The binder covers a broad surface of loops, helices and strands on a flavodoxin-like fold domain-containing protein from Bacteroidota. Every structure and every verdict on binding here comes from computation, not experiment.

The target sequence: MKTLIVLAHPNYGASVSNKALLEAFKEGEVIVHDLGAAFKDGKFDVAAEQKLLEAHDRVIFQYPTYWFNVPTLLKQYLDEVFAHGWAYGGGGEALKGKEFAVVTTVGQPVTNYCKEILGFTIEEIVLPMKATISYVKGKFIGLVCLGRDKTLQAFIPDELSRAKEAYRRLAL

The starting design, a 69-residue minibinder: VSQANKPSRAELAAELRREIEFAREALASGEPVRFFGNDPDAPGPFDMEYDAEFLSRMVRVHSRELAAL

Here is the predicted structure of the unmutated complex.
């Protein structure tokens, strides 16, 4: 099993929660691909990104939730790399049967993401990613979400520990 | 496929109690709860506040959920 973590964080150097999530892994257990580092001159090297995806059995998108969706960095990655004739259309089946997961952080406690408080759930926030994976004939295998502590701490330690354990189960 | 990091029943009860307590204390203070800053892990639309109506909703909804466990 070869697992690629596609890290789509526009400002990873300043991250607390997304860095803490990656502490779930020891060196060599996964490959972390930083999209912020791969993004050059306003674009991705599509052929190189596609080759990297082809080389892994499982791909996990890790990102902070921006405006209840993916950051522009991840959206552009999908728009450019999941190309016609490769990921879909014209006989493109490069991602067929590949396993995908989402690991994301949100700006409120997870318990607030329900119909009566915020009006939507975490599962609903990730539906566009699930739809994308389904369309390219990938297999969506799971979701990890880490919420924010309302006291302005990034996370509650017990919630982080559960998230890291779940992340290991998704990746390994 | 649901969230892989769902809490146990006991963990969820503890989380709900903490959220209820927080919201009740904030209501008693008479001040809204404000979310500030450029937290790169918690995007900018959360420079909003929990006003009294939102806090009351948190107490009501979470108390009902806790009672149903």
């Amino acid at each position: 099993m070869k697992t690629l973590i596609v890290l789509a964080h526009p400002n990873y150097g300043a991250s607390v929660s997304n860095k803490a999530l990656l502490e779930a892994f020891k060196e060599g257990e996964v490959i972390v691909h930083d999209l912020g580092a791969a993004f050059k001159d306003g674009k991705f090297d599509v052929a190189a990104e596609q080759k990297l995806l082809e080389a892994h059995d499982r791909v996990i998108f890790q990102y902070p939730t921006y405006w209840f969706n993916v950051p522009t960095l991840l959206k552009q990655y999908l728009d450019e790399v999941f190309a016609h004739g490769w990921a879909y259309g014209g006989g493109g089946e490069a991602l067929k049967g590949k396993e995908f997961a989402v690991v994301t952080t949100v700006g409120q406690p997870v318990t607030n993401y329900c119909k009566e408080i915020l009006g939507f759930t975490i599962e609903e926030i990730v539906l566009p990613m699930k739809a994308t994976i389904s369309y390219v004939k990938g297999k969506f295998i799971g979701l990890v979400c880490l919420g924010r502590d309302k006291t302005l701490q990034a996370f509650i330690p017990d919630e982080l520990s559960r998230a890291k354990e779940a992340y290991r189960r998704l990746a390994l | 496929v649901s969230q892989a990091n769902k809490p146990s029943r006991a963990e969820l009860a503890a989380e709900l109690r903490r959220e209820i307590e927080f919201a009740r204390e904030a209501l008693a203070s008479g001040e809204p709860v404000r979310f500030f800053g450029n937290d790169p892990d918690a995007p900018g639309p959360f420079d909003m506040e929990y006003d009294a109506e939102f806090l009351s909703r948190m107490v009501r909804v979470h108390s009902r959920e806790l009672a149903a466990l």

The binder's N-terminal tail lies along the target strand at Leu143 to Cys145, and its first helix passes target Arg162 and Lys150. Its central loop reaches target His9 to Asn18 and Tyr66, and its second helix covers target Glu116 to Leu118. The starting design is the first running best.

## Step 1: Tail, loop and helix

Q: Binder Asn5 hydrogen-bonds to target Cys145's backbone, Pro40 touches His9 and Ala14, Phe46 has no steady partner, and Phe54 rests on Ile117 and Leu118. What does N5Y/P40S/F46A/F54E do?

A: It brings a large predicted loss. Ser40 adds hydrogen bonds, but Tyr5 gives up target Cys145 and Glu54 leaves the hydrophobic patch. Either loss could outweigh the new bonds.

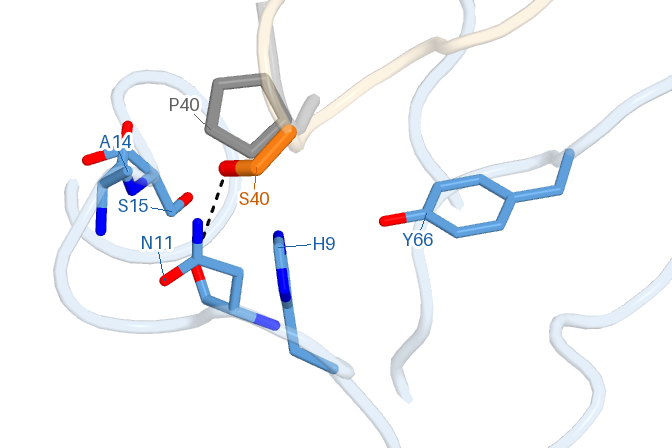
P40S, with the old side chain gray, the new one orange, and target His9, Asn11, Ala14, Ser15 and Tyr66 blue. Here and below, any dashes link polar atoms that lie close in one sampled model; the text follows the consensus of the predictions, so the two can differ.

## Step 2: Neighbors in the tail

Q: Binder Ala4's backbone bonds to target Leu143 and Arg169, while Asn5 bonds to Cys145. How does A4V/N5S fare?

A: It ranks worse. Val4 only grazes target Leu143, and Ser5 just touches Val144. With those hydrogen bonds gone, the tail probably sits less securely on the strand.

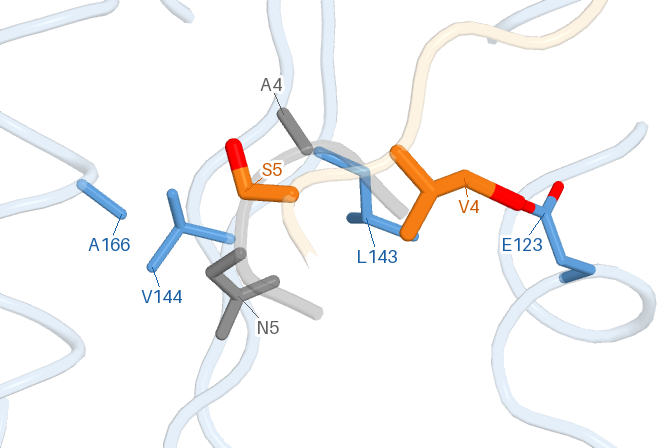
A4V/N5S near target Leu143 and Val144, with the old binder laid onto the new pose.

## Step 3: Two tyrosines

Q: Binder Val1 touches target Phe140, and Arg57, in the second helix, lies against Glu116 and bonds to Ile117's backbone. What follows from V1Y/R57Y?

A: The modelled interaction gets much weaker. Tyr1 keeps target Phe140, while Tyr57 bonds to Glu116's backbone instead. Losing a positive charge beside that glutamate may matter, as may binder Tyr50's lost bond to target Asn112.

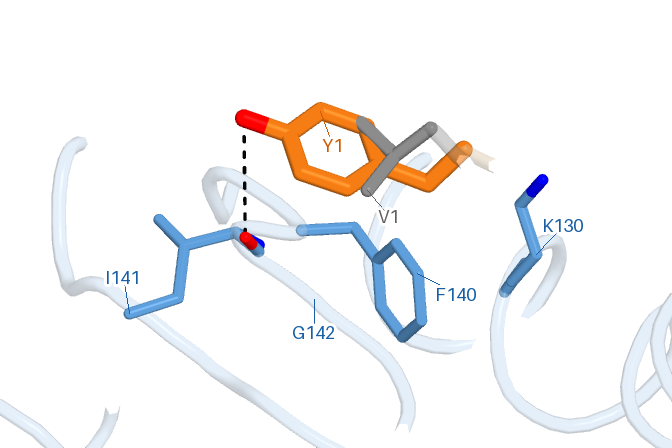
V1Y beside target Lys130, Phe140, Ile141 and Gly142.

## Step 4: Two lysines

Q: Binder Leu16, in the first helix, rests on target Thr111, and Arg57 on Glu116. What about L16K/R57K?

A: The pair is predicted to destabilize the complex. Lys57 largely preserves arginine's contacts, but Lys16 finds no steady partner, and binder Glu15 loses its salt bridge to target Arg162. A disturbed first helix is a plausible cause.

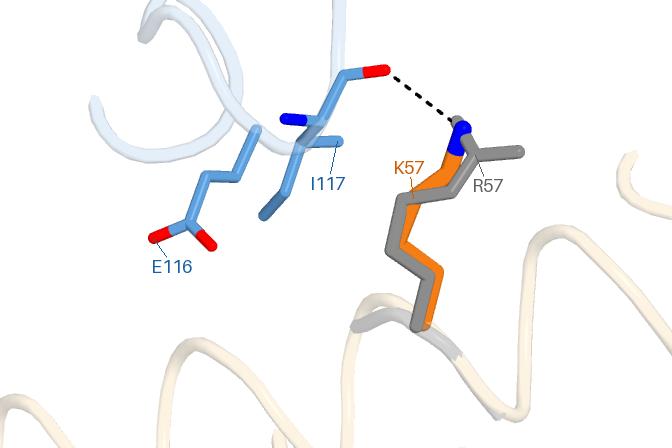
R57K beside target Glu116 and Ile117.

## Step 5: Positions 35 and 57

Q: Binder Phe35, in the central loop, lies against target Lys150, and Arg57 against Glu116. Where does F35K/R57Y land?

A: It ranks worse. Lys35 merely brushes target Thr151, and Tyr57 again bonds to Glu116's backbone. A ring can cover a lysine's hydrocarbon stem, whereas another lysine may be repelled.

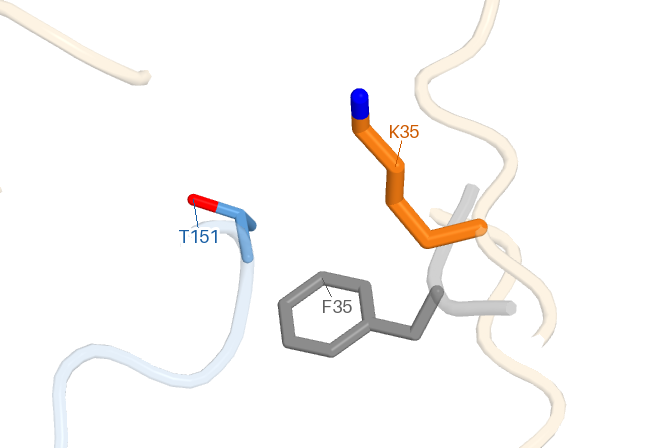
F35K near target Thr151, with the old binder laid onto the new pose.

## Step 6: Tail and first helix

Q: Binder Ala4 bonds through its backbone, and Arg18 only skims target Ile156 and Glu159. Does A4M/R18H change anything?

A: The ranking hardly moves. Met4 keeps both backbone bonds and adds target Gly142 and Leu170, while His18 has no steady contact. Unlike the branched valine, methionine appears compatible with the tail's backbone pairing.

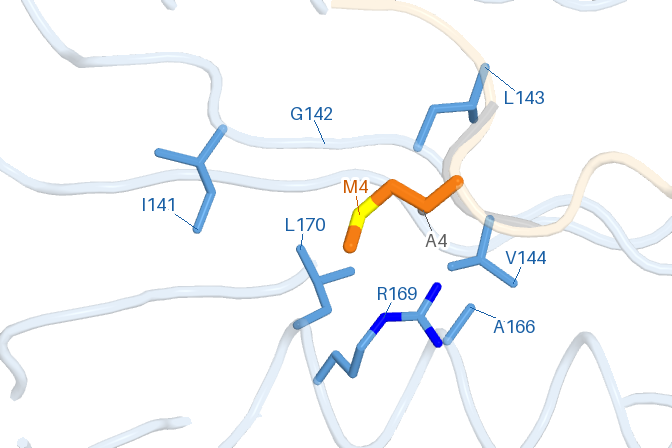
A4M among target Gly142, Leu143, Arg169 and Leu170.

## Step 7: Within the central loop

Q: Binder Pro40 touches target Ala14 and bonds through its backbone to His9, while Phe46 lacks a steady partner. What comes of P40V/F46K?

A: Predicted binding is about unchanged. Val40 keeps those contacts and adds target Asn11, Ser15 and Tyr66, while Lys46 stays unengaged. Extra contacts need not improve a design.

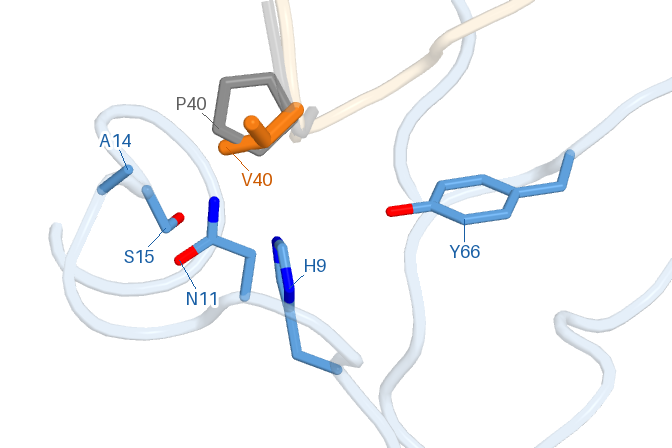
P40V beside target His9, Asn11, Ala14, Ser15 and Tyr66.

## Step 8: Two polar substitutions

Q: Binder Phe22, in the first helix, leans on target Lys150, and Ala42 grazes Gly107 and Arg148. How does F22D/A42N compare?

A: It ranks about level. Asn42 settles against target Gly107, and Asp22 sits near the like-charged Asp149. The ring at 22 seems dispensable, though the mutations could offset each other.

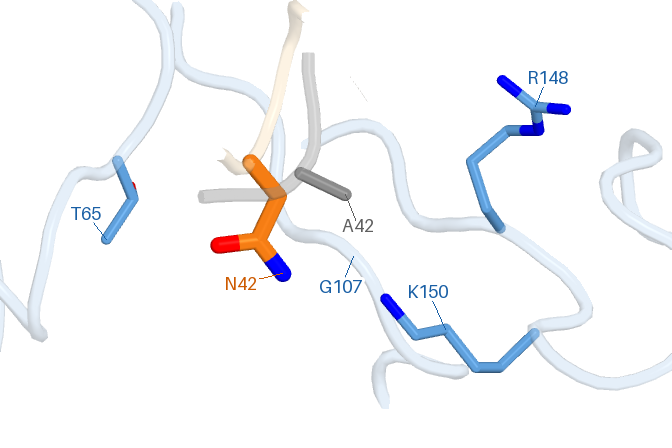
A42N near target Thr65, Gly107, Arg148 and Lys150.

## Step 9: Positions 3 and 50

Q: Binder Gln3 touches target Ile122 and Leu143, and Tyr50, in the central loop, hydrogen-bonds to Gln108 and Asn112. What does Q3L/Y50W bring?

A: The result is a predicted gain, and this becomes the running best. Leu3 lies along target Leu143, Val144 and Cys145, its backbone bonding to Glu123. Trp50 trades hydrogen bonds for contact with target Gln108, Pro109 and Lys150. Both plausibly bury more nonpolar surface, so the credit cannot be divided.

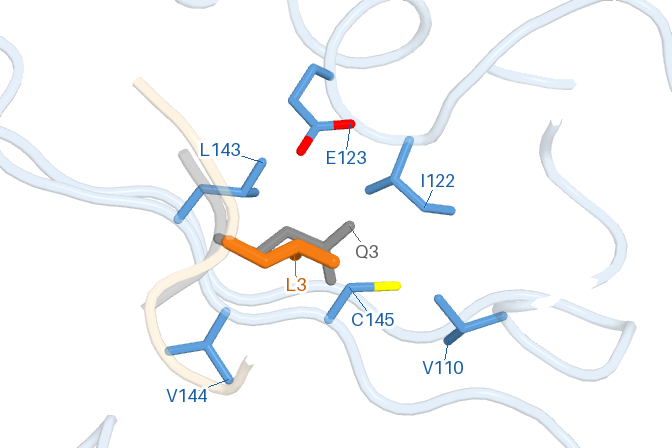
Q3L among target Ile122, Glu123, Leu143, Val144 and Cys145.

## Step 10: Positions 3 and 45

Q: Binder Leu3 now covers the target strand, and Pro45 nestles against target Trp67 and Phe68. What happens with L3E/P45M?

A: The design is less likely to bind, by the model. Glu3 puts a charge against target Ile122, Leu143 and Cys145, and Met45 leaves the aromatic pair for Gly107. Both changes probably spoil hydrophobic packing.

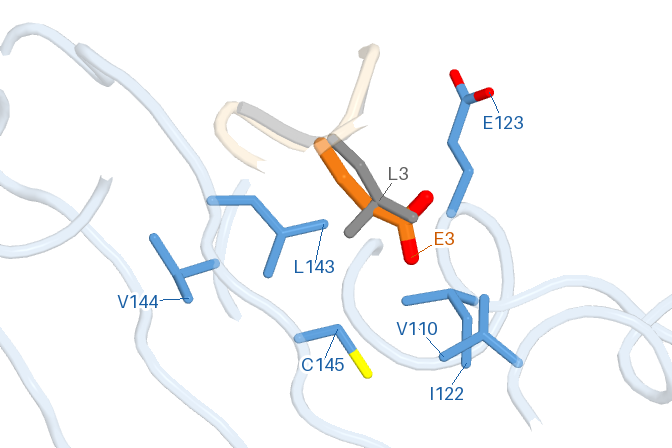
L3E among target Ile122, Glu123, Leu143 and Cys145.

## Step 11: A ring and a charge reversal

Q: Binder Asn5 bonds to target Cys145, and Glu15 forms a salt bridge with Arg162 while sitting close to Glu159. How does N5Y/E15K do?

A: It ranks far worse. Lys15 pairs with target Glu159, but Tyr5 makes only glancing contacts, and binder Ala4 loses its bond to target Arg169. As in step 1, tyrosine may be too bulky for asparagine's niche.

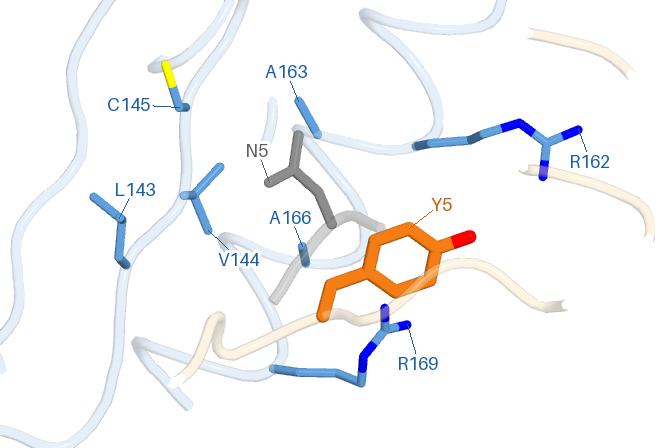
N5Y near target Cys145, Arg162, Ala166 and Arg169.

## Step 12: Four scattered sites

Q: Binder Ser2 skims target Glu123 and Leu143, Asn5 bonds to Cys145, Phe35 touches Gln108 and Lys150, and Phe54 covers Ile117 and Leu118. What of S2N/N5S/F35M/F54D?

A: The modelled interaction weakens sharply. Asn2 remains peripheral, Ser5 keeps the target Cys145 bond this time, and Met35 retains Lys150. Asp54 loses its partners, as Glu54 did, making an acid at this hydrophobic patch the leading suspect.

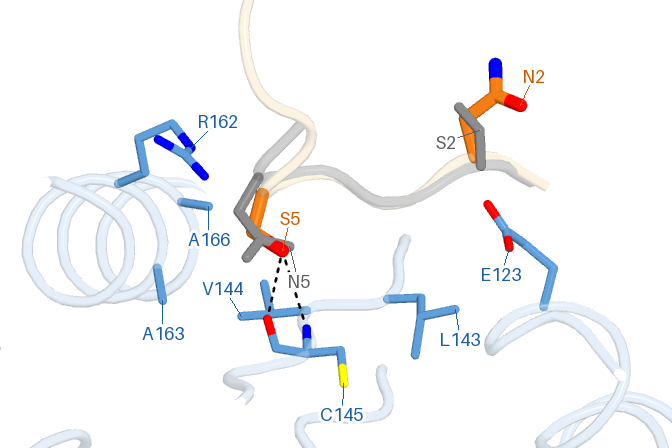
S2N/N5S near target Glu123, Leu143, Cys145 and Arg162.

## Step 13: Shorter side chains

Q: Binder Asn5 fits against target Val144, Cys145, Arg162 and Ala163, and Arg64, in the second helix, forms a salt bridge with Glu116. What does N5A/R64K do?

A: It gives a predicted loss. Ala5 makes only a backbone bond to target Leu143, and Lys64 has no steady partner. Alanine lacks the amide, and lysine may lack arginine's reach.

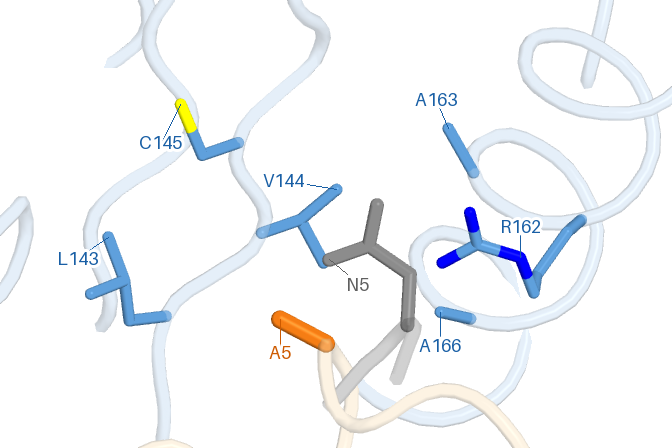
N5A near target Leu143, Val144, Cys145 and Arg162.

## Step 14: Both helices and the loop

Q: Binder Phe22 touches target Lys150, Pro43 touches Tyr66, Met58 rests on Ile117, and Glu65 grazes Cys114. How does F22A/P43R/M58L/E65R fare?

A: It is predicted to stabilize the complex and becomes the running best. Ala22 lets go, and Leu58 keeps target Ile117. Arg43 makes backbone bonds with target Thr65 and Trp67, helped perhaps by the amide hydrogen that proline lacks, and Arg65 bonds to Thr111's backbone. These bonds may explain the gain, though no mutation is isolated.

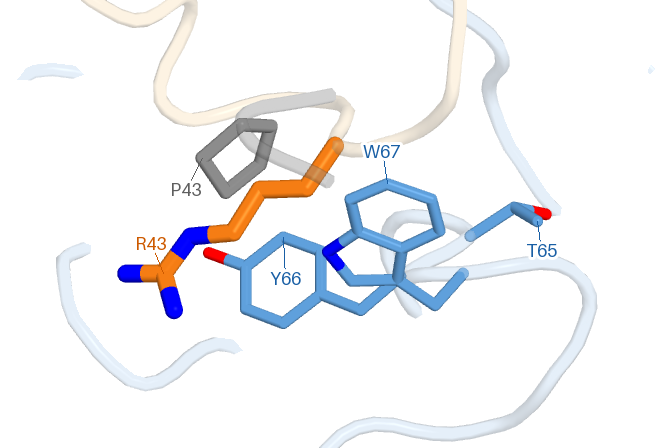
P43R beside target Thr65, Tyr66 and Trp67.

## Step 15: Positions 41 and 46

Q: Binder Asp41 hydrogen-bonds to target His9, Ser15, Asn18, Thr105 and the backbone of Val16 to Asn18, while Phe46 now touches Leu118. What follows from D41N/F46M?

A: The predicted loss is large. Asn41 has only a backbone bond to target Tyr66, and Met46 has no steady contact. Since position 46 tolerated lysine in an earlier design, the likelier cause is removing a carboxylate from a cradle of hydrogen-bond donors.

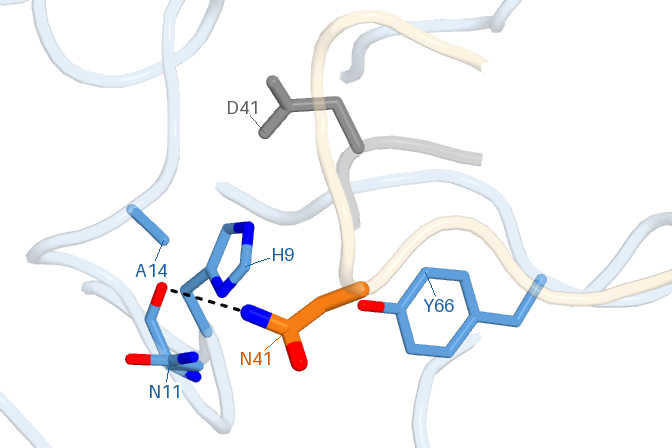
D41N near target His9, Asn11, Ala14 and Tyr66, with the old binder laid onto the new pose.

## Step 16: Tail and central loop

Q: Binder Leu3 covers the target strand, Asp39 grazes Gly107, Arg43 pairs with Thr65 and Trp67, and Gly44 skims Trp67. Where does L3I/D39I/R43K/G44V rank?

A: It ranks far worse. Ile3 shifts toward target Ile122 and Ile39 reaches Tyr66 and Trp67, but Lys43 and Val44 make no steady contact. Lysine could form the same backbone bonds as arginine, so losing the flexible glycine may be what distorts the loop.

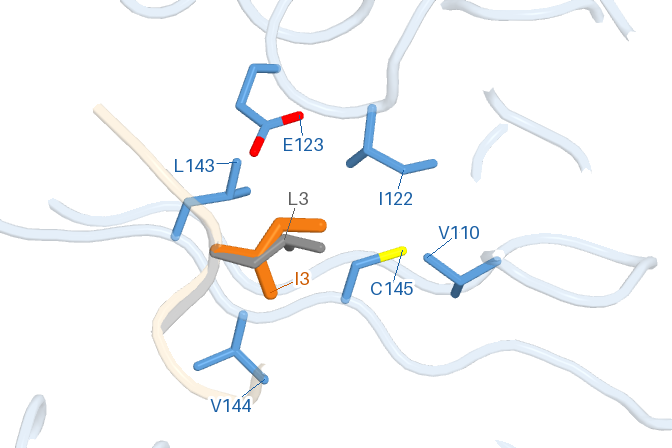
L3I among target Ile122, Glu123, Leu143 and Cys145.

## Step 17: Loop and second helix

Q: Binder Pro40 touches target His9, Ala14 and Tyr66, Asp47's backbone bonds to Lys150, Leu58 rests on Ile117, and Arg64 pairs with Glu116. What does P40L/D47F/L58P/R64E do?

A: The design is much less likely to bind, by the model. Leu40 keeps its backbone bonds, but Phe47 only brushes target Gln108 and Glu64 loses the salt bridge. Pro58 still touches target Ile117, yet probably strains the helix.

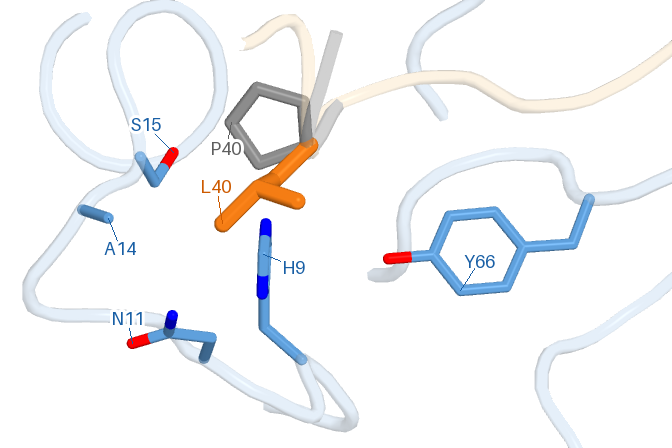
P40L beside target His9, Asn11, Ala14, Ser15 and Tyr66.

## What this target wants

The best design overall carries Q3L/Y50W from step 9 and F22A/P43R/M58L/E65R from step 14. It ranks far better than the start, and its interface is predicted with confidence.

Its sequence: VSLANKPSRAELAAELRREIEAAREALASGEPVRFFGNDPDARGPFDMEWDAEFLSRLVRVHSRRLAAL

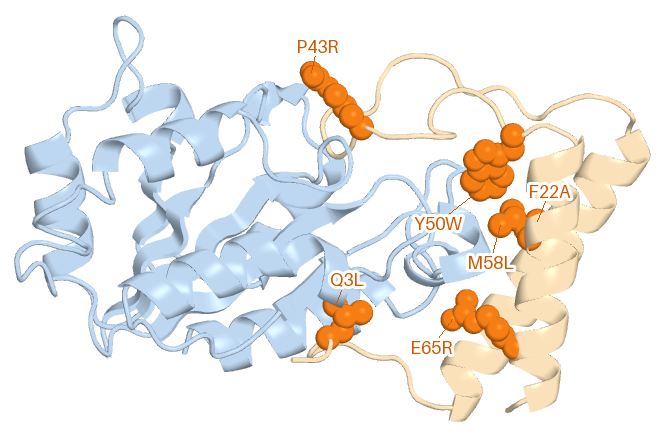
The final complex, with the target pale blue, the binder pale orange, and side chains that differ from the start as orange spheres.

Every step changes several residues, so single-position preferences are inferences. In the binder's tail, the predictions favor leucine at 3 against the target's Leu143 strand, intact backbone bonding at 4, and asparagine at 5 to reach target Cys145.

In the central loop, they favor aspartate at 41 in the pocket around target Ser15 to Asn18, and arginine at 43, its backbone paired with target Thr65 and Trp67, followed by Gly44 and Pro45. Aromatic side chains at 35 and 50 suit target Lys150.

In the second helix, they favor hydrophobic Phe54 and Leu58 over target Ile117, arginines at 57 and 64 beside target Glu116, and Arg65 reaching target Thr111. Binder position 22 appears to need no ring.

The predictions argue against acids at binder positions 3, 54 and 64, tyrosine at 5 or 57, proline within the second helix, and even the modest swap of Asp41 for its neutral amide.